Substitutions in an antibody Fv modelled against a coral Cx9C protein

The target is mitochondrial Cx9C motif-containing protein 4 from Scleractinia, possibly a single domain of it: MSGSKRLPCQKEACAIQKCLQEYSYQEDRCQDVIEAMKKCCFRNSAINTDLCLGFKKEFEQWKVANSEK

The starting Fv is: VH: EVQLLESGGGLVQPGGSLRLSCAASGFTFVHIRMSWVRQAPGKGLELVSDILSLFVNYATYYSDSVKDRFTISRDDSKNTLYLQMNSLRAEDTAVYYCTVRSKKGGLYWGQGTLVTVSS VL: DIQLTQSPSSLSASVGDRVTITCRASQSVYKNGYNYVHWYQQKPGKAPKLLIYRASNLESGVPSRFSGSGSGTDFTLTISSLQPEDFATYYCQHNLALPFTFGGGTKVEIK

Predicted structure:
Amino acid sequence: MSGSKRLPCQKEACAIQKCLQEYSYQEDRCQDVIEAMKKCCFRNSAINTDLCLGFKKEFEQWKVANSEK
Amino acid sequence: EVQLLESGGGLVQPGGSLRLSCAASGFTFVHIRMSWVRQAPGKGLELVSDILSLFVNYATYYSDSVKDRFTISRDDSKNTLYLQMNSLRAEDTAVYYCTVRSKKGGLYWGQGTLVTVSS
Amino acid sequence: DIQLTQSPSSLSASVGDRVTITCRASQSVYKNGYNYVHWYQQKPGKAPKLLIYRASNLESGVPSRFSGSGSGTDFTLTISSLQPEDFATYYCQHNLALPFTFGGGTKVEIK
């Protein structure tokens, strides 16, 4: 058992950080890792954690759009 | 569609303070760099401050003209950008725009909020 | 910091004219296959509007009479046949590095 607990989506967050640093903070070059983070955060088990709070409004909109049909 | 709505502008005396807010929607806020850009009456565009995402520890930039007087911040849970402006001077009079960097690199702009600093 | 110098600072033109505006960067804004220079239009009392991103790409909804060209340090915005709604101030901007900066603007006025 590890001596610490990882936050949900921490690996995806680190990938974003590395990509942004490599591309001089050019988000257009990092869309694949950003989308991976979004997919990771779009889960009920992750969405309310610190790393995913910024996705919360988009997640709720996504849930409404996908539940109306 | 990206929507940015600034608020908090107004008339203030030199030495006073204001806090600007920008409500954002239509994009994923948490990983996007956001900025305040101002335009004094009849003048060009000037970057005031820039704040990067959580993923780079909210690193900030301030222009020399506002450093130590203004503080940029963001609340990713509310999709809101802020600018705390202290020790305001007449030369801070401007329209203040909230901006966000598009996926393609260019900026999208809010409508702006006017800050007037005069006695 | 990278400075952008726009030329001319103002011009007068008639409807139908071809208009060319230049933007010169103090350092190259080319990196990893892209030129990180963008063009904006601003009408009086309005916010700037994105016209051209990454030097030459037309933003959605922008008329095809607008085009951008250039690479490295030298960039051009062209309006092929000026229309009444094109009388405005135009700005170039780079965001290759922190901080990003703007050119001084070019005011396009009716003759």
């Amino acid at each position: 058992m590890s001596g610490s607990k990882r936050l949900p989506c921490q690996k995806e967050a680190c990938a974003i950080q590395k990509c942004l640093q490599e591309y001089s903070y050019q988000e257009d070059r990092c869309q694949d890792v950003i989308e991976a983070m979004k997919k990771c955060c779009f889960r009920n088990s992750a969405i309310n954690t610190d790393l995913c709070l910024g996705f919360k409004k988009e997640f709720e909109q996504w849930k409404v759009a996908n539940s109306e049909k | 569609e990206v929507q940015l709505l600034e608020s908090g502008g107004g008339l203030v005396q030199p030495g006073g303070s204001l806090r600007l807010s920008c409500a954002a929607s239509g994009f994923t806020f948490v990983h996007i760099r956001m900025s305040w850009v101002r335009q004094a009456p009849g003048k060009g565009l000037e970057l005031v401050s820039d704040i990067l995402s959580l993923f780079v520890n909210y690193a900030t930039y301030y222009s020399d003209s506002v450093k130590d007087r203004f503080t940029i911040s963001r609340d990713d849970s509310k999709n809101t950008l802020y600018l705390q402006m202290n020790s305001l001077r007449a030369e801070d009079t401007a329209v203040y725009y909230c901006t966000v960097r598009s996926k393609k690199g260019g900026l999208y702009w809010g409508q702006g909020t006017l800050v007037t600093v005069s006695s | 910091d990278i400075q952008l110098t726009q030329s001319p600072s103002s011009l007068s033109a008639s409807v139908g004219d071809r208009v060319t505006i230049t933007c010169r960067a103090s350092q190259s804004v080319y990196k990893n296959g892209y030129n990180y220079v963008h063009w904006y239009q601003q009408k009086p009392g309005k916010a700037p509007k994105l016209l051209i991103y990454r030097a030459s790409n037309l933003e959605s909804g922008v008329p095809s009479r607008f085009s951008g060209s250039g690479s490295g340090t030298d960039f051009t915005l062209t309006i092929s046949s000026l229309q009444p709604e094109d009388f405005a101030t135009y700005y170039c901007q780079h965001n290759l590095a922190l901080p990003f900066t703007f050119g001084g603007g070019t005011k396009v006025e009716i003759k």

The site comprises the target's S24–Q26 loop, the helical residues on either side of it from A13 to K38, and a later helical stretch from L51 to E58. HC and LC mark the binder's heavy and light chains, each numbered sequentially rather than by an antibody scheme. All structures and effects on binding described here come from computation, not experiment. The starting Fv, which cannot be placed reliably on the target, is the first working design.

(1) With LC N32H + A97G, the binder likely ranks above the starting Fv, and this becomes the working design. A defined complex emerges, in which LC H32 in CDR-L1 rests against target Y23 and hydrogen-bonds through its backbone to target R29. LC G97 in CDR-L3 only grazes target S24 and Q26. The histidine ring may suit the tyrosine, and glycine may let its loop fit more closely, but neither can be credited alone.

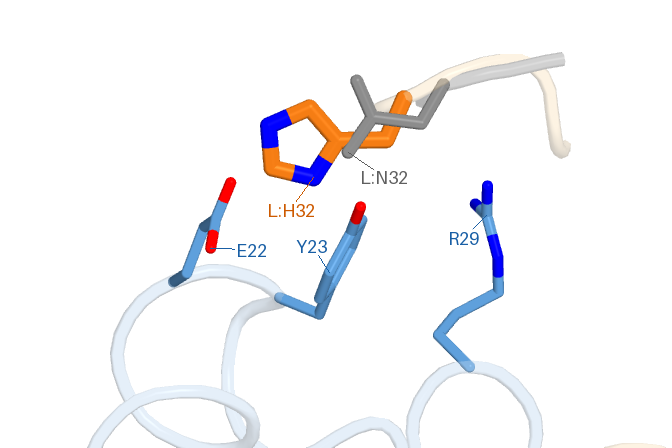
LC N32H near target E22, Y23 and R29, with the old side chain gray, the new one orange and the target's residues blue. These views use one predicted model apiece and draw its polar contacts as dashes; the description keeps to bonds found in a majority of the models.

(2) The predicted effect of HC H31R on binding is unfavorable. HC H31 in CDR-H1 lies against target I34, whereas the arginine variant has no dependable placement. A long, charged side chain is probably a poor partner for this nonpolar spot, and the histidine stays.

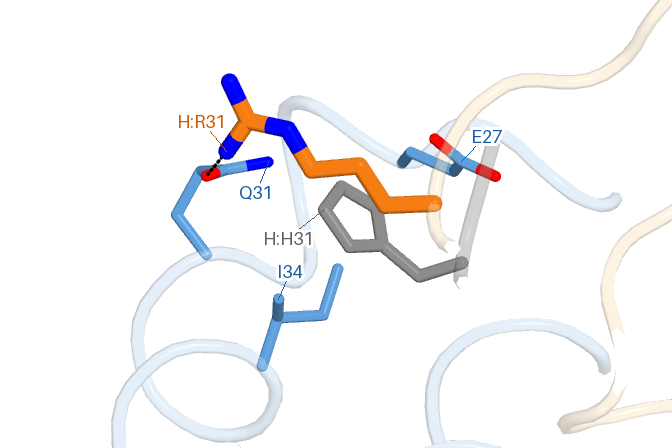
HC H31R beside target E27, Q31 and I34.

(3) HC F55L likely gives a looser binder than the working design and is dropped. The phenylalanine in CDR-H2 sits among target A13, I16 and M37; with leucine, the complex becomes uncertain. Leucine is also hydrophobic, so the result suggests that this patch needs the size or flat shape of the ring.

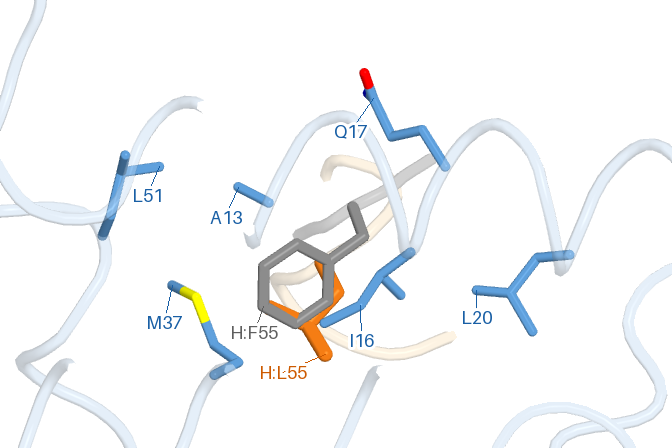
HC F55L amid target A13, I16, Q17, L20, M37 and L51.

(4) Benchmarked against the working design, HC L52M + LC Y36F ranks far lower for predicted binding and is rejected. HC L52 in CDR-H2 leans on target Y25, and LC Y36 in CDR-L1 on target Q26. The variant no longer docks convincingly. Both changes look conservative, yet one trades a branched side chain for a more flexible one and the other removes a hydroxyl; either could be responsible.

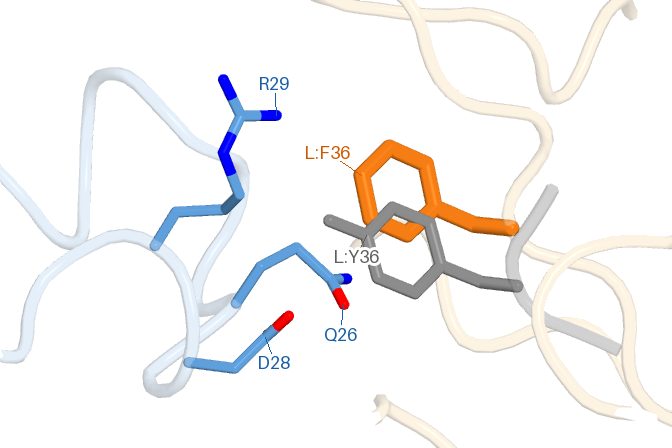
LC Y36F with target Q26, D28 and R29.

(5) On this prediction, HC V30G + LC Y36L would make binding weaker, so neither is kept. HC V30 in CDR-H1 covers target G54 and F55, while LC Y36 meets target Q26. The variant's position is unresolved. Removing the valine side chain and the tyrosine ring plausibly costs contact surface at separate parts of the site.

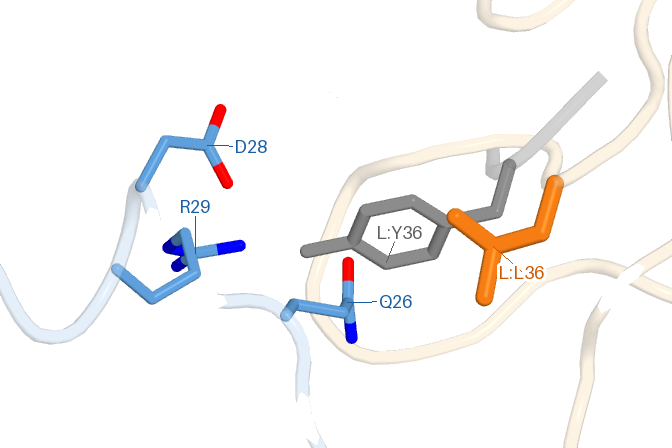
LC Y36L alongside target Q26, D28 and R29.

(6) In a word, the forecast for HC I32H is worse, and isoleucine remains. HC I32 in CDR-H1 only brushes target E27, yet the histidine variant yields no trustworthy complex. So marginal a contact does not explain the loss.

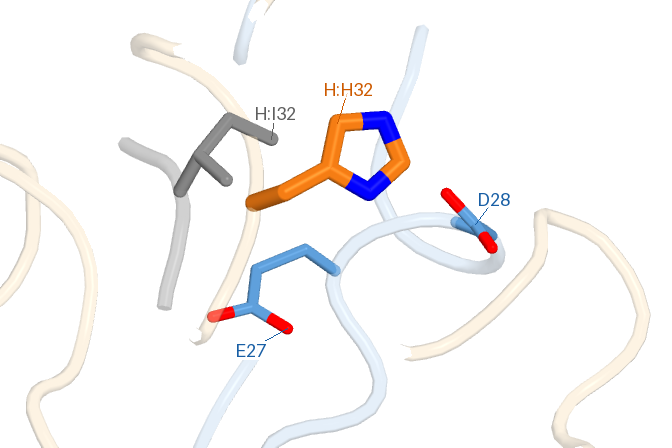
HC I32H near target E27 and D28.

(7) With HC V30A + LC Y36W, the binder likely ranks far below the working design, which stands. The original residues contact target G54 and F55 (HC V30) and Q26 (LC Y36), and the variant cannot be positioned reliably. Alanine may cover too little surface, or tryptophan may be too bulky beside the loop; the pairing leaves this open.

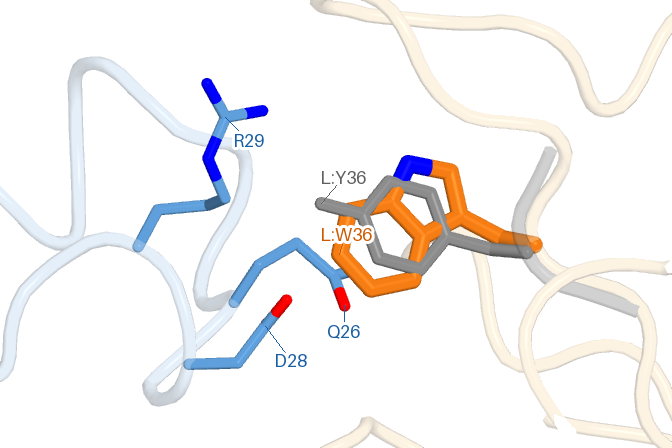
LC Y36W, laid onto the earlier design's pose, with target Q26, D28 and R29.

(8) HC H31L has a favorable predicted effect on binding and joins the working design. Leucine keeps the histidine's contact with target I34 and also reaches target F55. Nearby, HC T28 now touches target K38, and HC I32 settles against target E27. Together with the arginine result in design 2, this suggests that position 31 faces a hydrophobic surface best matched by a nonpolar side chain.

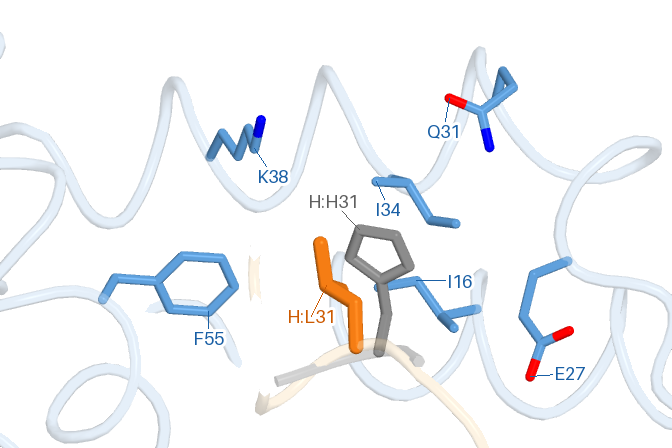
HC H31L among target I16, E27, Q31, I34, K38 and F55.

(9) LC Y34R likely leaves binding on par with the working design and is not adopted. Like the tyrosine, this CDR-L1 arginine lies along target R29. It adds a salt bridge to target D28, but brings its own positive charge close to R29. The HC I32 contact with target E27 and a hydrogen bond from LC Y36 to target R29 are lost, so gains and costs may cancel.

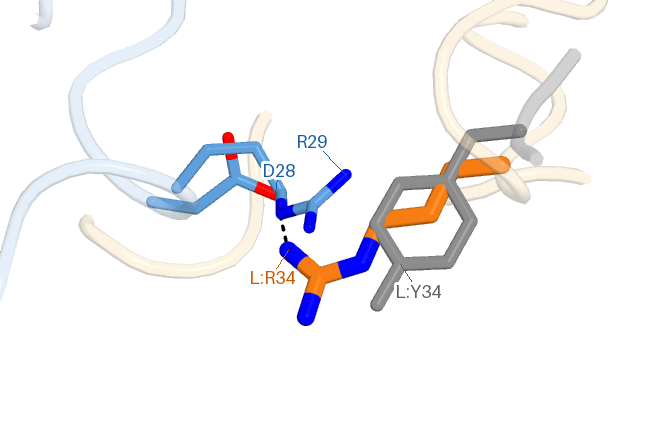
LC Y34R next to target D28 and R29.

(10) Compared with the working design, HC R101M ranks lower for predicted binding and is discarded. HC R101 in CDR-H3 hydrogen-bonds to target Q26 and the backbone of target Y25, and forms a salt bridge with target E27. Methionine merely skims these residues, and HC I32 also parts from E27. LC L96 and G97 gain contacts with target S24, but apparently these cannot make up for the lost polar network.

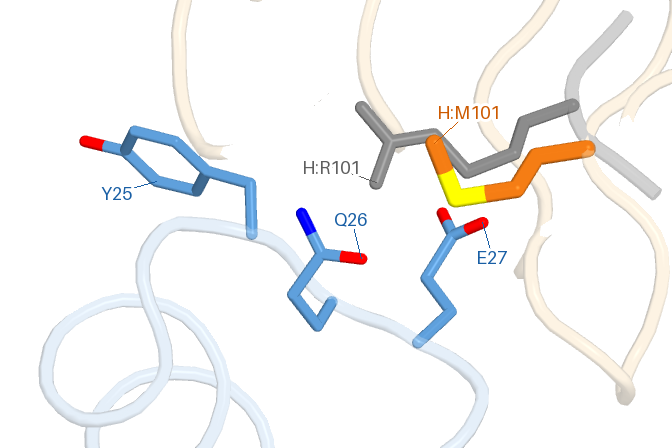
HC R101M facing target Y25, Q26 and E27.

(11) According to the model, LC Y34M would make binding no different, and tyrosine is retained. Methionine lies against target R29 as the ring does, while HC T28 loses touch with target K38. Tyrosine, arginine and methionine fare alike here, suggesting that a long side chain alongside R29 is sufficient.

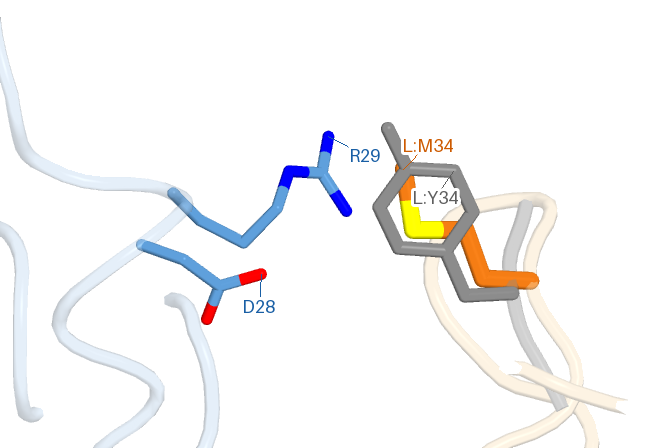
LC Y34M beside target D28 and R29.

(12) The prediction for HC S53R + LC Y36N is much worse, and the pair is set aside. HC S53 in CDR-H2 makes glancing contact with target L20, while LC Y36 rests on target Q26 and hydrogen-bonds to target R29. No credible complex is found for the variant. Arginine may crowd a nonpolar region, and asparagine may be too short to replace tyrosine, but their effects cannot be separated.

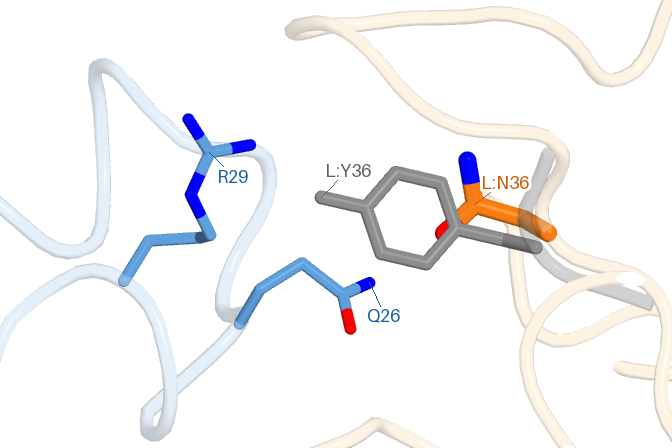
LC Y36N, superposed on the earlier design's pose, with target Q26 and R29.

(13) With HC V56L, the binder likely ranks above the working design, and the substitution is carried forward. Both valine and leucine at this CDR-H2 position contact target L20 and Y25. Elsewhere, LC L96 meets target S24, LC G97 forms a backbone-to-backbone hydrogen bond with it, and LC L98 meets target Y25, although HC T28 leaves target K38. The slightly longer side chain may fill its space better and help seat the target loop against CDR-L3.

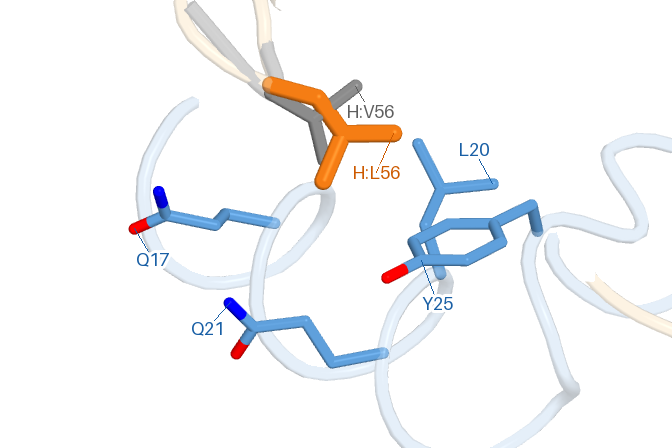
HC V56L with target Q17, L20, Q21 and Y25.

(14) The computed effect of HC R101H + LC Y34R on binding is unfavorable, so the working design is unchanged. Histidine holds no lasting contact with the target, giving up the arginine's bonds to target Y25, Q26 and E27. LC R34 again pairs with target D28 close to the like-charged R29. HC T28 reaches target E58 and LC N95 hydrogen-bonds to target Q26, while the LC Y36 bond to target R29 disappears. Since LC Y34R alone was neutral in an earlier background, the loss of HC R101 is the likelier cause.

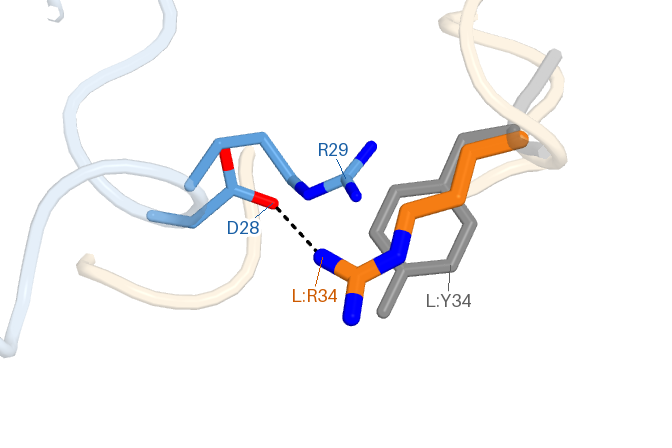
LC Y34R near target D28 and R29.

(15) HC I32K + R101H likely gives a tighter binder and becomes the working design. HC H101 only grazes target E27, again forfeiting the arginine's polar bonds, but HC K32 keeps the isoleucine's contact with E27 and adds a salt bridge. HC K103 gains a backbone-to-backbone hydrogen bond with target D28; the bonds from the HC R33 backbone to target E27 and from LC Y36 to target R29 are lost. Read with designs 10 and 14, this suggests that E27 needs a positive partner, which either position can supply. Neither substitution is tested alone.

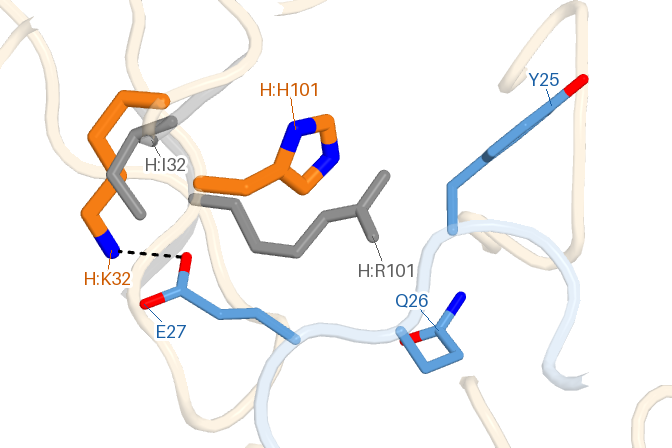
HC I32K + R101H beside target Y25, Q26 and E27.

(16) Set against the working design, HC L56W ranks far lower for predicted binding, and leucine stays. HC L56 now contacts target L20, Q21 and Y25. Tryptophan keeps Q21 and Y25 but exchanges L20 for the polar Q17. New contacts, from HC T28 to target E58 and from the HC F55 backbone to target Q17, do not compensate. The indole is probably too large for the space beside L20 that valine and leucine both occupy.

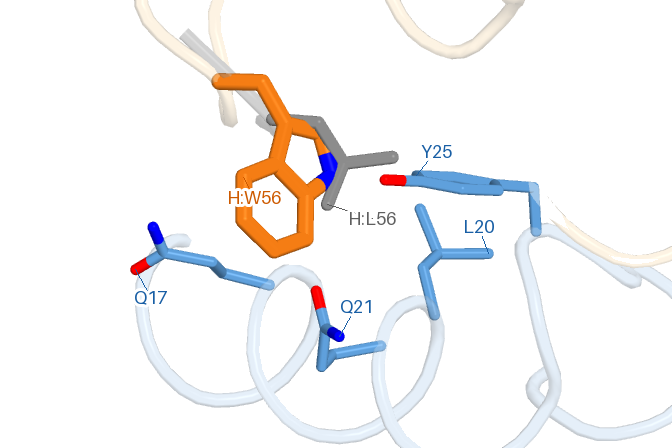
HC L56W amid target Q17, L20, Q21 and Y25.

(17) On this prediction, HC K104L would leave binding about the same, and it is not taken up. Lysine and leucine at this CDR-H3 position both make only passing contact with target D28. The lysine forms no salt bridge there, which probably explains why its charge is dispensable.

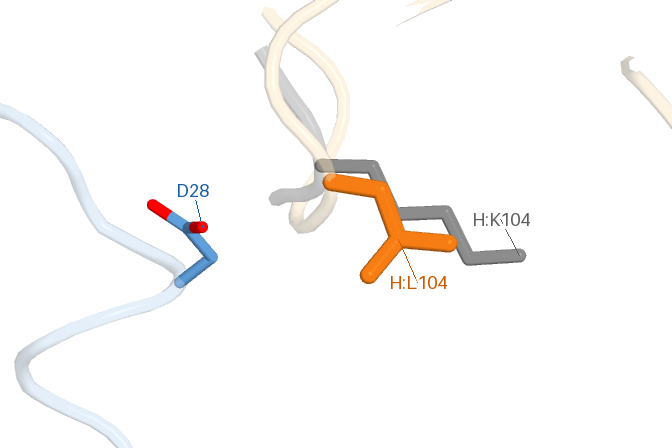
HC K104L next to target D28.

(18) The modelled verdict on HC F55V is far worse, and phenylalanine is kept. The ring spans target A13, I16, M37 and F55, whereas valine reaches only A13 and I16. HC L56 picks up target Q17, to little apparent benefit. As with leucine in design 3, a smaller aliphatic side chain seems unable to bridge this hydrophobic patch.

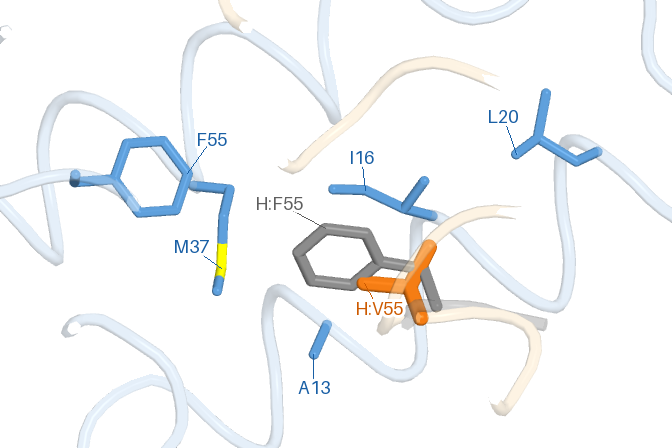
HC F55V among target A13, I16, L20, M37 and F55.

Design 15 is the best overall, carrying HC H31L + I32K + V56L + R101H and LC N32H + A97G. Its interface is modelled with confidence, and its predicted binding is far better than that of the starting Fv.

The final sequence is: VH: EVQLLESGGGLVQPGGSLRLSCAASGFTFVLKRMSWVRQAPGKGLELVSDILSLFLNYATYYSDSVKDRFTISRDDSKNTLYLQMNSLRAEDTAVYYCTVHSKKGGLYWGQGTLVTVSS VL: DIQLTQSPSSLSASVGDRVTITCRASQSVYKHGYNYVHWYQQKPGKAPKLLIYRASNLESGVPSRFSGSGSGTDFTLTISSLQPEDFATYYCQHNLGLPFTFGGGTKVEIK

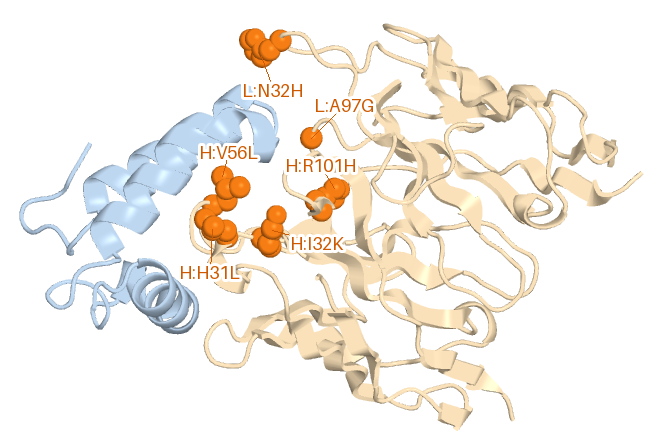
The whole final complex, with the target pale blue, the binder pale orange and side chains that differ from the start as orange spheres.

The predictions favor a binder that covers the target's hydrophobic face with well-sized nonpolar side chains: an aromatic ring at HC 55 for target A13, I16, M37 and F55, leucine at HC 31 for target I34 and F55, and leucine at HC 56 for target L20 and Y25. At the polar edge, they favor a positive partner for target E27, supplied in the final design by HC K32. Target D28 is met by a salt bridge from LC R54 and by the HC K103 backbone. LC H32 lies against target Y23, and CDR-L3, including G97, holds target S24–Q26 through packing and backbone hydrogen bonds.

LC Y36, HC V30 and HC L52 seem worth preserving, although they are changed only in pairs, while LC 34 and HC 104 tolerate the replacements tried. The predictions argue against smaller side chains at HC 55, tryptophan at HC 56, arginine at HC 31, histidine at HC 32, and removing HC R101 without giving target E27 another positive charge.